The target was a DUF3775 domain-containing protein from Gammaproteobacteria. Its binding site was mostly helical, with many acidic side chains set among aromatic and aliphatic ones. The binder was an antibody Fv.

Target sequence: MDRAESLRQIISFGQYREEAFDSLFNNPTDPESESVIASVEMLHAVLQKFIQGTISTDDLEEWAMFVEFRDDIDHSSIEDYIYALSNPDLMGGVDKDKIIQMAKLLEHM

Starting design: VH: EVQLVQSGAEVKKPGESLKISCKGSGYKYTNLMIGWVRQMPGKGLEWMGIIYLGRGFIRYSPSFQGQVTISADKSITTAYLQWSSLKASDTAMYYCARRTPYAPLAYWGQGTLVTVSS VL: DIVMTQTPLSSPVTLGQPASISCRSSQSLQNSFGLNDLSWLQQRPGQPPRLLIYDASNRFSGVPDRFSGSGAGTDFTLKISRVEAEDVGVYYCMQGRSDPYTFGGGTKVEIK

Predicted structure:
Amino acid sequence: MDRAESLRQIISFGQYREEAFDSLFNNPTDPESESVIASVEMLHAVLQKFIQGTISTDDLEEWAMFVEFRDDIDHSSIEDYIYALSNPDLMGGVDKDKIIQMAKLLEHM
Amino acid sequence: EVQLVQSGAEVKKPGESLKISCKGSGYKYTNLMIGWVRQMPGKGLEWMGIIYLGRGFIRYSPSFQGQVTISADKSITTAYLQWSSLKASDTAMYYCARRTPYAPLAYWGQGTLVTVSS
Amino acid sequence: DIVMTQTPLSSPVTLGQPASISCRSSQSLQNSFGLNDLSWLQQRPGQPPRLLIYDASNRFSGVPDRFSGSGAGTDFTLKISRVEAEDVGVYYCMQGRSDPYTFGGGTKVEIK
């Protein structure tokens, strides 16, 4: 699996997500590689997965940390949401009501 | 309720390798975010990089990229800082610190003094 | 990299009197939620750093209320309302808004 597809599988919670993690482990980042965009739309879809119960609180936190830590993921449009989700105790923990409110904020952007 | 306990002081010669450790204890969750900070003798603080123990995600400060290796063993809640070939300029106090949901570097290890001299 | 500039470099203070430490950043530390990602650390002699203030003005758990932080954007202040003997040490500001995290040069507080 190439690097860009691996990044997309991970940030979208694709069915090959674990294969994508393994692929990235075996293929170090190339500094000249193109960036993958973590968009408002992608974040909204991830939040909907949590609201629907498809992913856990731990999955959402790990997702946000991954997006923040990768130099080859451009998260500039959602940076403050990534910060909040990477630091769930800042929100008093992550619960469905808080994520619903976050998703509503994204809809008005 | 939680602690970061670092390995003991080290006295080394230039060219030797070294791996120092930072062990979390008392944590309910083992997926910690552990950063490393250097303090050279009589100097301020310098950010080196951070690791997420859950999957081993690492981000280095540009000044330290390629100069050190950050790693972890999740099974024992331990982060590592490693040199393949020490220089005299690596003489410093090295701290680990936990990034938390509301503040970077809220909890600190006791420090590991590394002395590199001929 | 965001440059953090602290003043003064040294602050000798009489016991029971106030101390004030300034920190300036080369770029705004304010996020879209209006929070400023600025922390204040205390390092007592021979000890590791300790978090005092996060998000510019929030006292961390166990920090006495004589410590207060204020400011926004690029200009921040740490105040100690009544300096005690245990407050001797070096104080650092730190930004977490942009990678890499950067620290101020430190301010030494000592009793005169």

Binder residues are marked HC (heavy chain) or LC (light chain) and numbered sequentially along each chain; unmarked residues belong to the target. All structures and effects on binding were computed by a model rather than measured.

## Mutant 1

The HC Met33→Val, LC Asp99→Phe mutant was predicted to bind far more tightly than the start. In CDR-H1, methionine had rested against Met65 and Phe69, which valine only grazed. In CDR-L3, aspartate had lacked a steady partner, whereas phenylalanine lay against Glu68 and Phe69. Covering Phe69 and removing a negative charge near Glu68 plausibly helped, although neither substitution was tested alone. Both were carried forward into the running best.

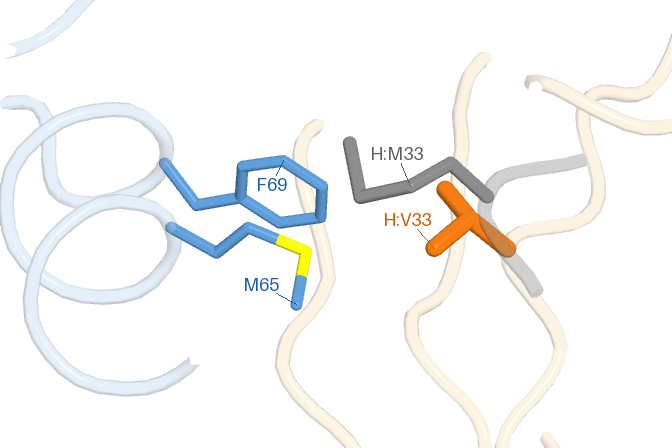
HC Met33→Val is shown beside Met65 and Phe69, with the old side chain gray, the new one orange and target residues blue. Dashes in these pictures mark polar contacts in a single prediction; the description keeps to bonds found in a majority of the models.

## Mutant 2

The model estimated that HC Arg99→His with HC Pro101→Leu greatly diminished binding. In CDR-H3, arginine had formed a salt bridge with Glu68, and proline had sat against Pro88 and Asp89. The mutant could not be placed reliably, so lost charge pairing and altered loop shape were only possible explanations. The pair was discarded.

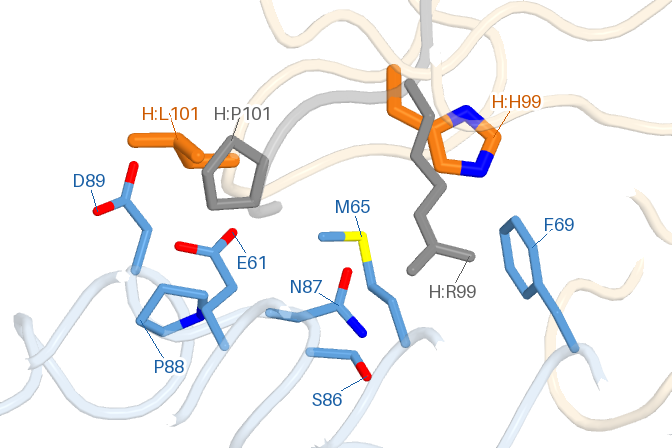
HC Arg99→His and HC Pro101→Leu are shown with Met65, Phe69 and the stretch from Ser86 to Asp89.

## Mutant 3

The HC Ile50→Phe, HC Arg55→Ile mutant was dropped, with far worse predicted binding. In CDR-H2, HC Ile50 had touched Phe69, while HC Arg55 had formed salt bridges with Glu18 and Glu62 and leaned on Phe21. No dependable binding arrangement emerged. Crowding near Phe69, loss of the salt bridges, or both could have been responsible.

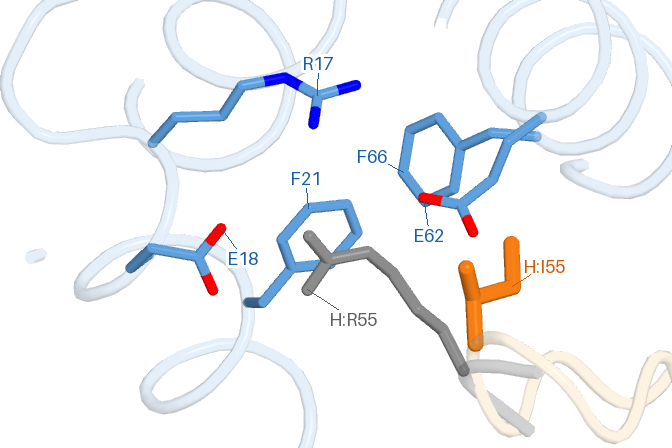
HC Arg55→Ile, laid onto the earlier design's pose, is shown near Glu18, Phe21 and Glu62.

## Mutant 4

Per the model, binding after HC Arg55→Phe moved sharply downward, and the running best stood. The mutant's position on the target was uncertain. A phenyl ring might suit Phe21, but it could not replace arginine's salt bridges to Glu18 and Glu62. Positive charge therefore seemed valuable here, despite the like charge of nearby Arg17.

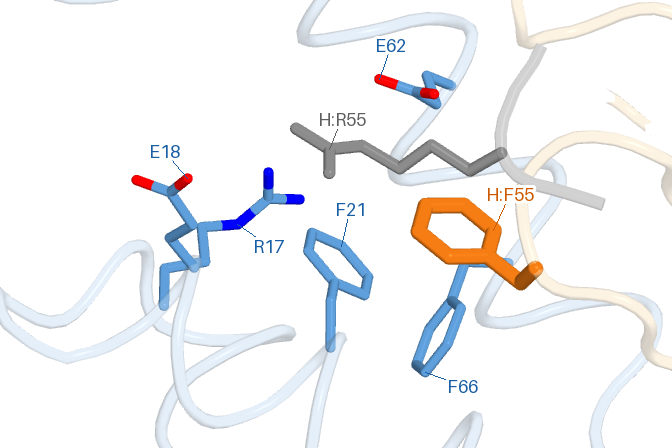
HC Arg55→Phe is shown among Arg17, Glu18, Phe21, Glu62 and Phe66.

## Mutant 5

HC Val33→Trp with HC Thr100→Leu probably left the antibody binding much less tightly, as modelled, and neither was kept. Tryptophan pressed against Met65 and Phe69, which valine had merely brushed; leucine in CDR-H3, like threonine, scarcely reached Asn87. The antibody shifted, separating HC Tyr52 from Met65, and HC Phe57 from Glu62 and Met65. The bulky indole may have pushed CDR-H2 aside, though its effect was not isolated.

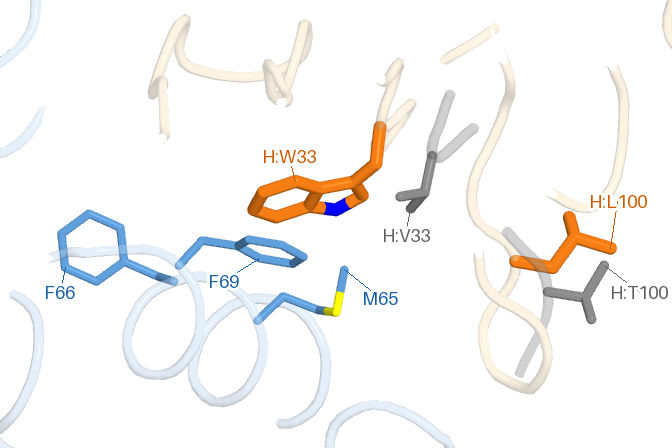
HC Val33→Trp and HC Thr100→Leu are shown with Met65, Phe66 and Phe69.

## Mutant 6

HC Arg55→Tyr appeared to impair predicted binding severely and was rejected. The model found no convincing placement. Tyrosine can donate a hydrogen bond, but its neutral hydroxyl was apparently no substitute for a charged group bridging Glu18 and Glu62, consistent with the phenylalanine result.

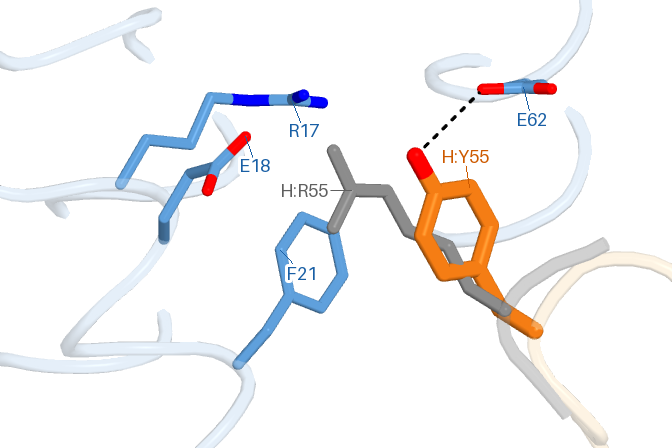
HC Arg55→Tyr is shown beside Arg17, Glu18, Phe21 and Glu62.

## Mutant 7

Against the running best, the HC Ile58→Tyr, HC Arg99→Phe mutant was predicted to bind far more weakly and was set aside. The CDR-H2 isoleucine had only skimmed Phe69, whereas the arginine had paired with Glu68. No reliable complex was obtained. As in mutant 2, suspicion fell on the missing salt bridge, but HC Arg99 had again been changed alongside another residue.

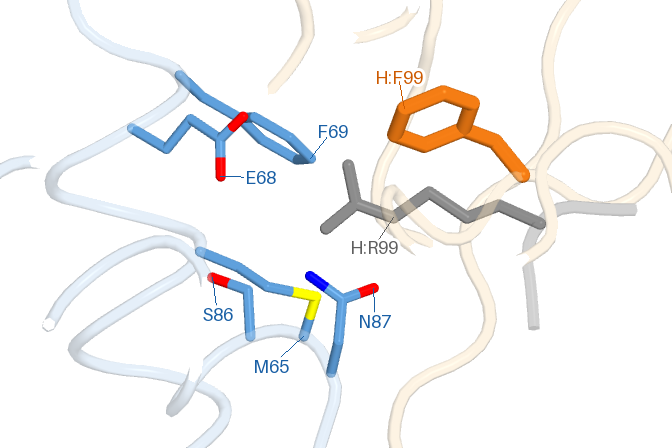
HC Arg99→Phe is shown with Met65, Glu68, Phe69, Ser86 and Asn87.

## Mutant 8

The model estimated that HC Tyr52→Phe diminished binding, so tyrosine stayed. This CDR-H2 residue had lain against Glu62 and Met65 and hydrogen-bonded to Glu62. Phenylalanine touched Met65 and Phe69 but lacked the hydroxyl for that bond, suggesting that nonpolar contact did not make up for it.

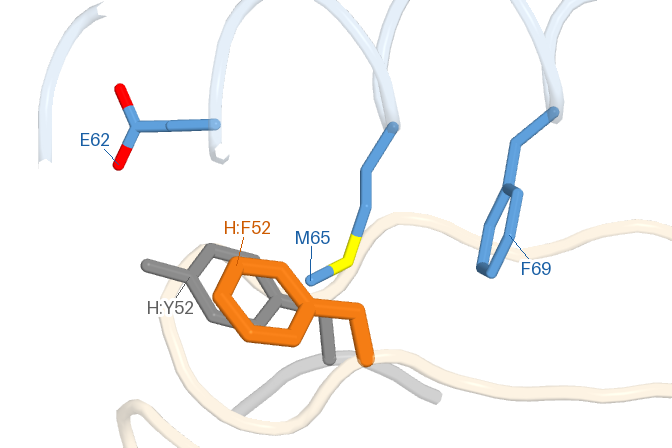
HC Tyr52→Phe is shown beside Glu62, Met65 and Phe69.

## Mutant 9

The HC Tyr102→Ser mutant became the running best, with better predicted binding. This CDR-H3 position exchanged tyrosine's contact with Asp89 for serine's with Leu90, while LC Asn31 lost touch with Tyr83. A smaller side chain may have fitted more easily, but the contacts alone did not explain the gain.

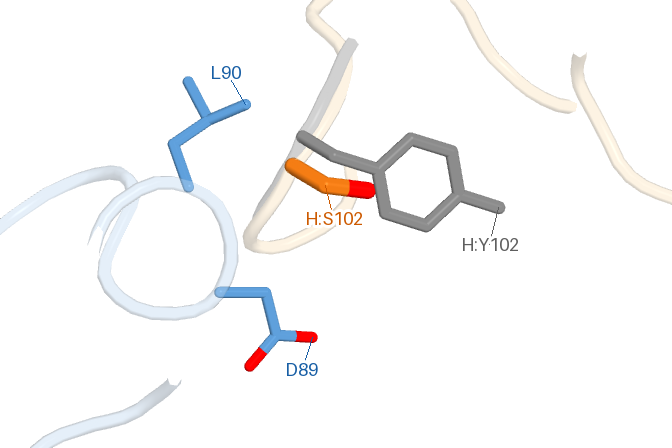
HC Tyr102→Ser is shown beside Asp89 and Leu90.

## Mutant 10

After HC Tyr52→Gln and HC Arg55→Tyr, computed binding fell steeply, and the pair was abandoned. Both original residues had engaged Glu62, one by a hydrogen bond and the other by a salt bridge. The new contacts could not be assigned with confidence. Since HC Arg55→Tyr had been very damaging alone, little could be inferred about glutamine.

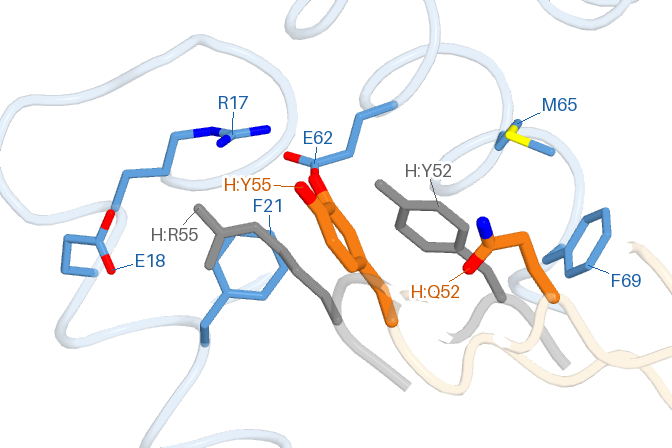
HC Tyr52→Gln and HC Arg55→Tyr are shown with Glu18, Phe21, Glu62, Met65 and Phe69.

## Mutant 11

HC Phe57→Trp probably left the antibody binding less tightly, according to the model, and was not retained. Both rings, in CDR-H2, nestled among Phe21, Glu62, Met65, Phe66 and Phe69. With tryptophan, however, HC Arg55 no longer packed against Glu62. The larger ring reached no new partner and may have disturbed this neighbour.

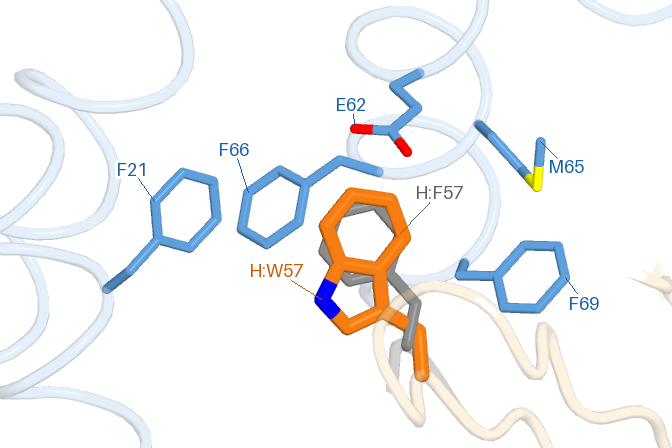
HC Phe57→Trp is shown among Phe21, Glu62, Met65, Phe66 and Phe69.

## Mutant 12

HC Ile50→Met appeared to impair modelled binding greatly and was discarded. Both side chains touched Phe69, but contacts elsewhere were lost: HC Ser102 with Leu90, LC Phe33 with Asp80, and LC Leu35 with Tyr83. Compact, branched isoleucine may have seated the antibody better, though the local contacts did not explain so large an effect.

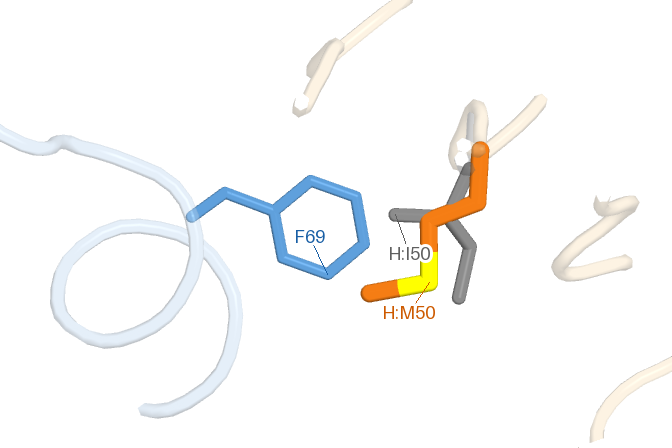
HC Ile50→Met is shown beside Phe69.

## Mutant 13

The HC Tyr52→Val mutant was predicted to bind more weakly than the running best and was dropped. Like phenylalanine earlier, valine met Met65 and Phe69 but gave up the hydrogen bond to Glu62. Two differently shaped nonpolar replacements thus pointed to the value of the hydroxyl.

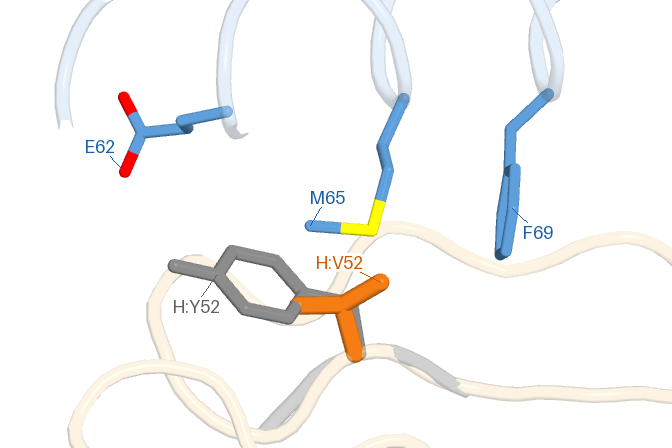
HC Tyr52→Val is shown with Glu62, Met65 and Phe69.

## Mutant 14

The model estimated that LC Ser32→Glu with LC Asp55→Trp greatly diminished binding, and neither was kept. In CDR-L1, serine had hydrogen-bonded to Asp80 through both backbone and side chain; glutamate lost these bonds and brought a like charge close. In CDR-L2, tryptophan kept aspartate's contact with Leu90 and added Tyr83. Repulsion at Asp80 was a plausible cause, although tryptophan's bulk could also have contributed.

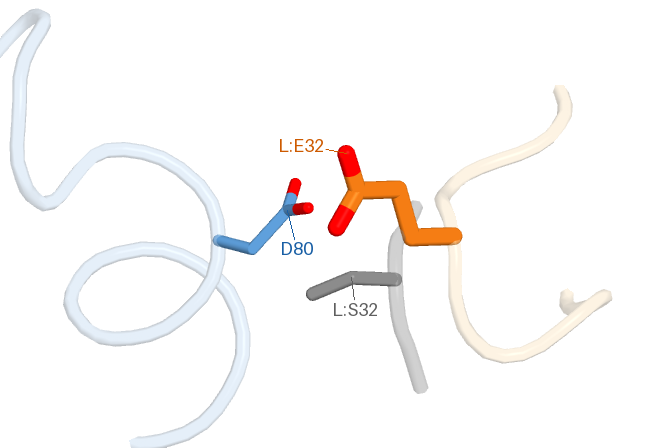
LC Ser32→Glu is shown beside Asp80.

## Mutant 15

The LC Asp37→Gly mutant was kept as the running best, being predicted to bind better. The CDR-L1 aspartate had touched and hydrogen-bonded to Tyr83, which glycine hardly reached. Meanwhile, LC Arg97 settled against Tyr83, and HC Arg99 gained a hydrogen bond to the Ser86 backbone. Freeing space and removing negative charge near an acidic surface may have outweighed the lost bond.

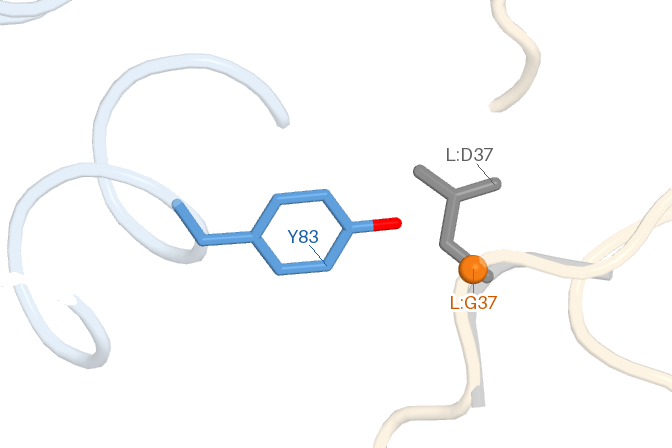
LC Asp37→Gly is shown beside Tyr83.

## Mutant 16

Per the model, binding after LC Arg97→Tyr moved neither clearly up nor down, so arginine stayed. In CDR-L3, it had formed salt bridges with Glu79 and Asp80. Tyrosine preserved the packing against Glu79 and Tyr83 and hydrogen-bonded to Asp80, while LC Asn31 gained a bond to the Asp80 backbone. These interactions apparently offset the lost charge.

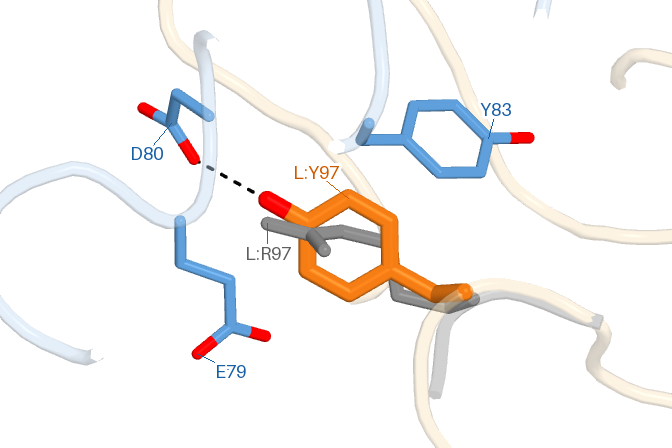
LC Arg97→Tyr is shown with Glu79, Asp80 and Tyr83.

## The resulting design

The overall best was mutant 15, predicted to bind far better than the start. It carried HC Met33→Val, HC Tyr102→Ser, LC Asp37→Gly and LC Asp99→Phe.

Final design: VH: EVQLVQSGAEVKKPGESLKISCKGSGYKYTNLVIGWVRQMPGKGLEWMGIIYLGRGFIRYSPSFQGQVTISADKSITTAYLQWSSLKASDTAMYYCARRTPSAPLAYWGQGTLVTVSS VL: DIVMTQTPLSSPVTLGQPASISCRSSQSLQNSFGLNGLSWLQQRPGQPPRLLIYDASNRFSGVPDRFSGSGAGTDFTLKISRVEAEDVGVYYCMQGRSFPYTFGGGTKVEIK

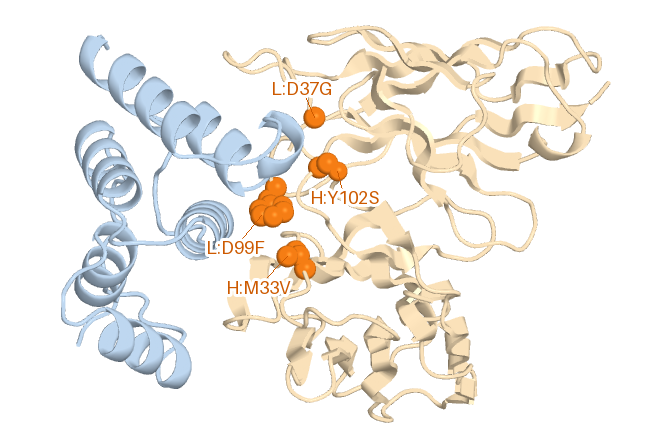
The whole final complex is shown with the target pale blue, the binder pale orange and side chains differing from the start as orange spheres.

The predictions favored closely fitted hydrophobic side chains around Phe69, supplied by HC Ile50, HC Phe57 and probably LC Phe99. The surrounding acids were best served by positive charges and hydrogen-bond donors: HC Arg55 for Glu18 and Glu62, HC Tyr52 for Glu62 and, on evidence from paired substitutions, HC Arg99 for Glu68 and LC Ser32 for Asp80. LC position 97 accepted arginine or tyrosine. Small residues were favored at HC 102 and LC 37, and possibly at HC 33.

The predictions disfavored removing the HC Arg55 charge or the HC Tyr52 hydroxyl, enlarging HC Phe57, exchanging HC Ile50 for flexible methionine and, less certainly, placing an acid beside Asp80.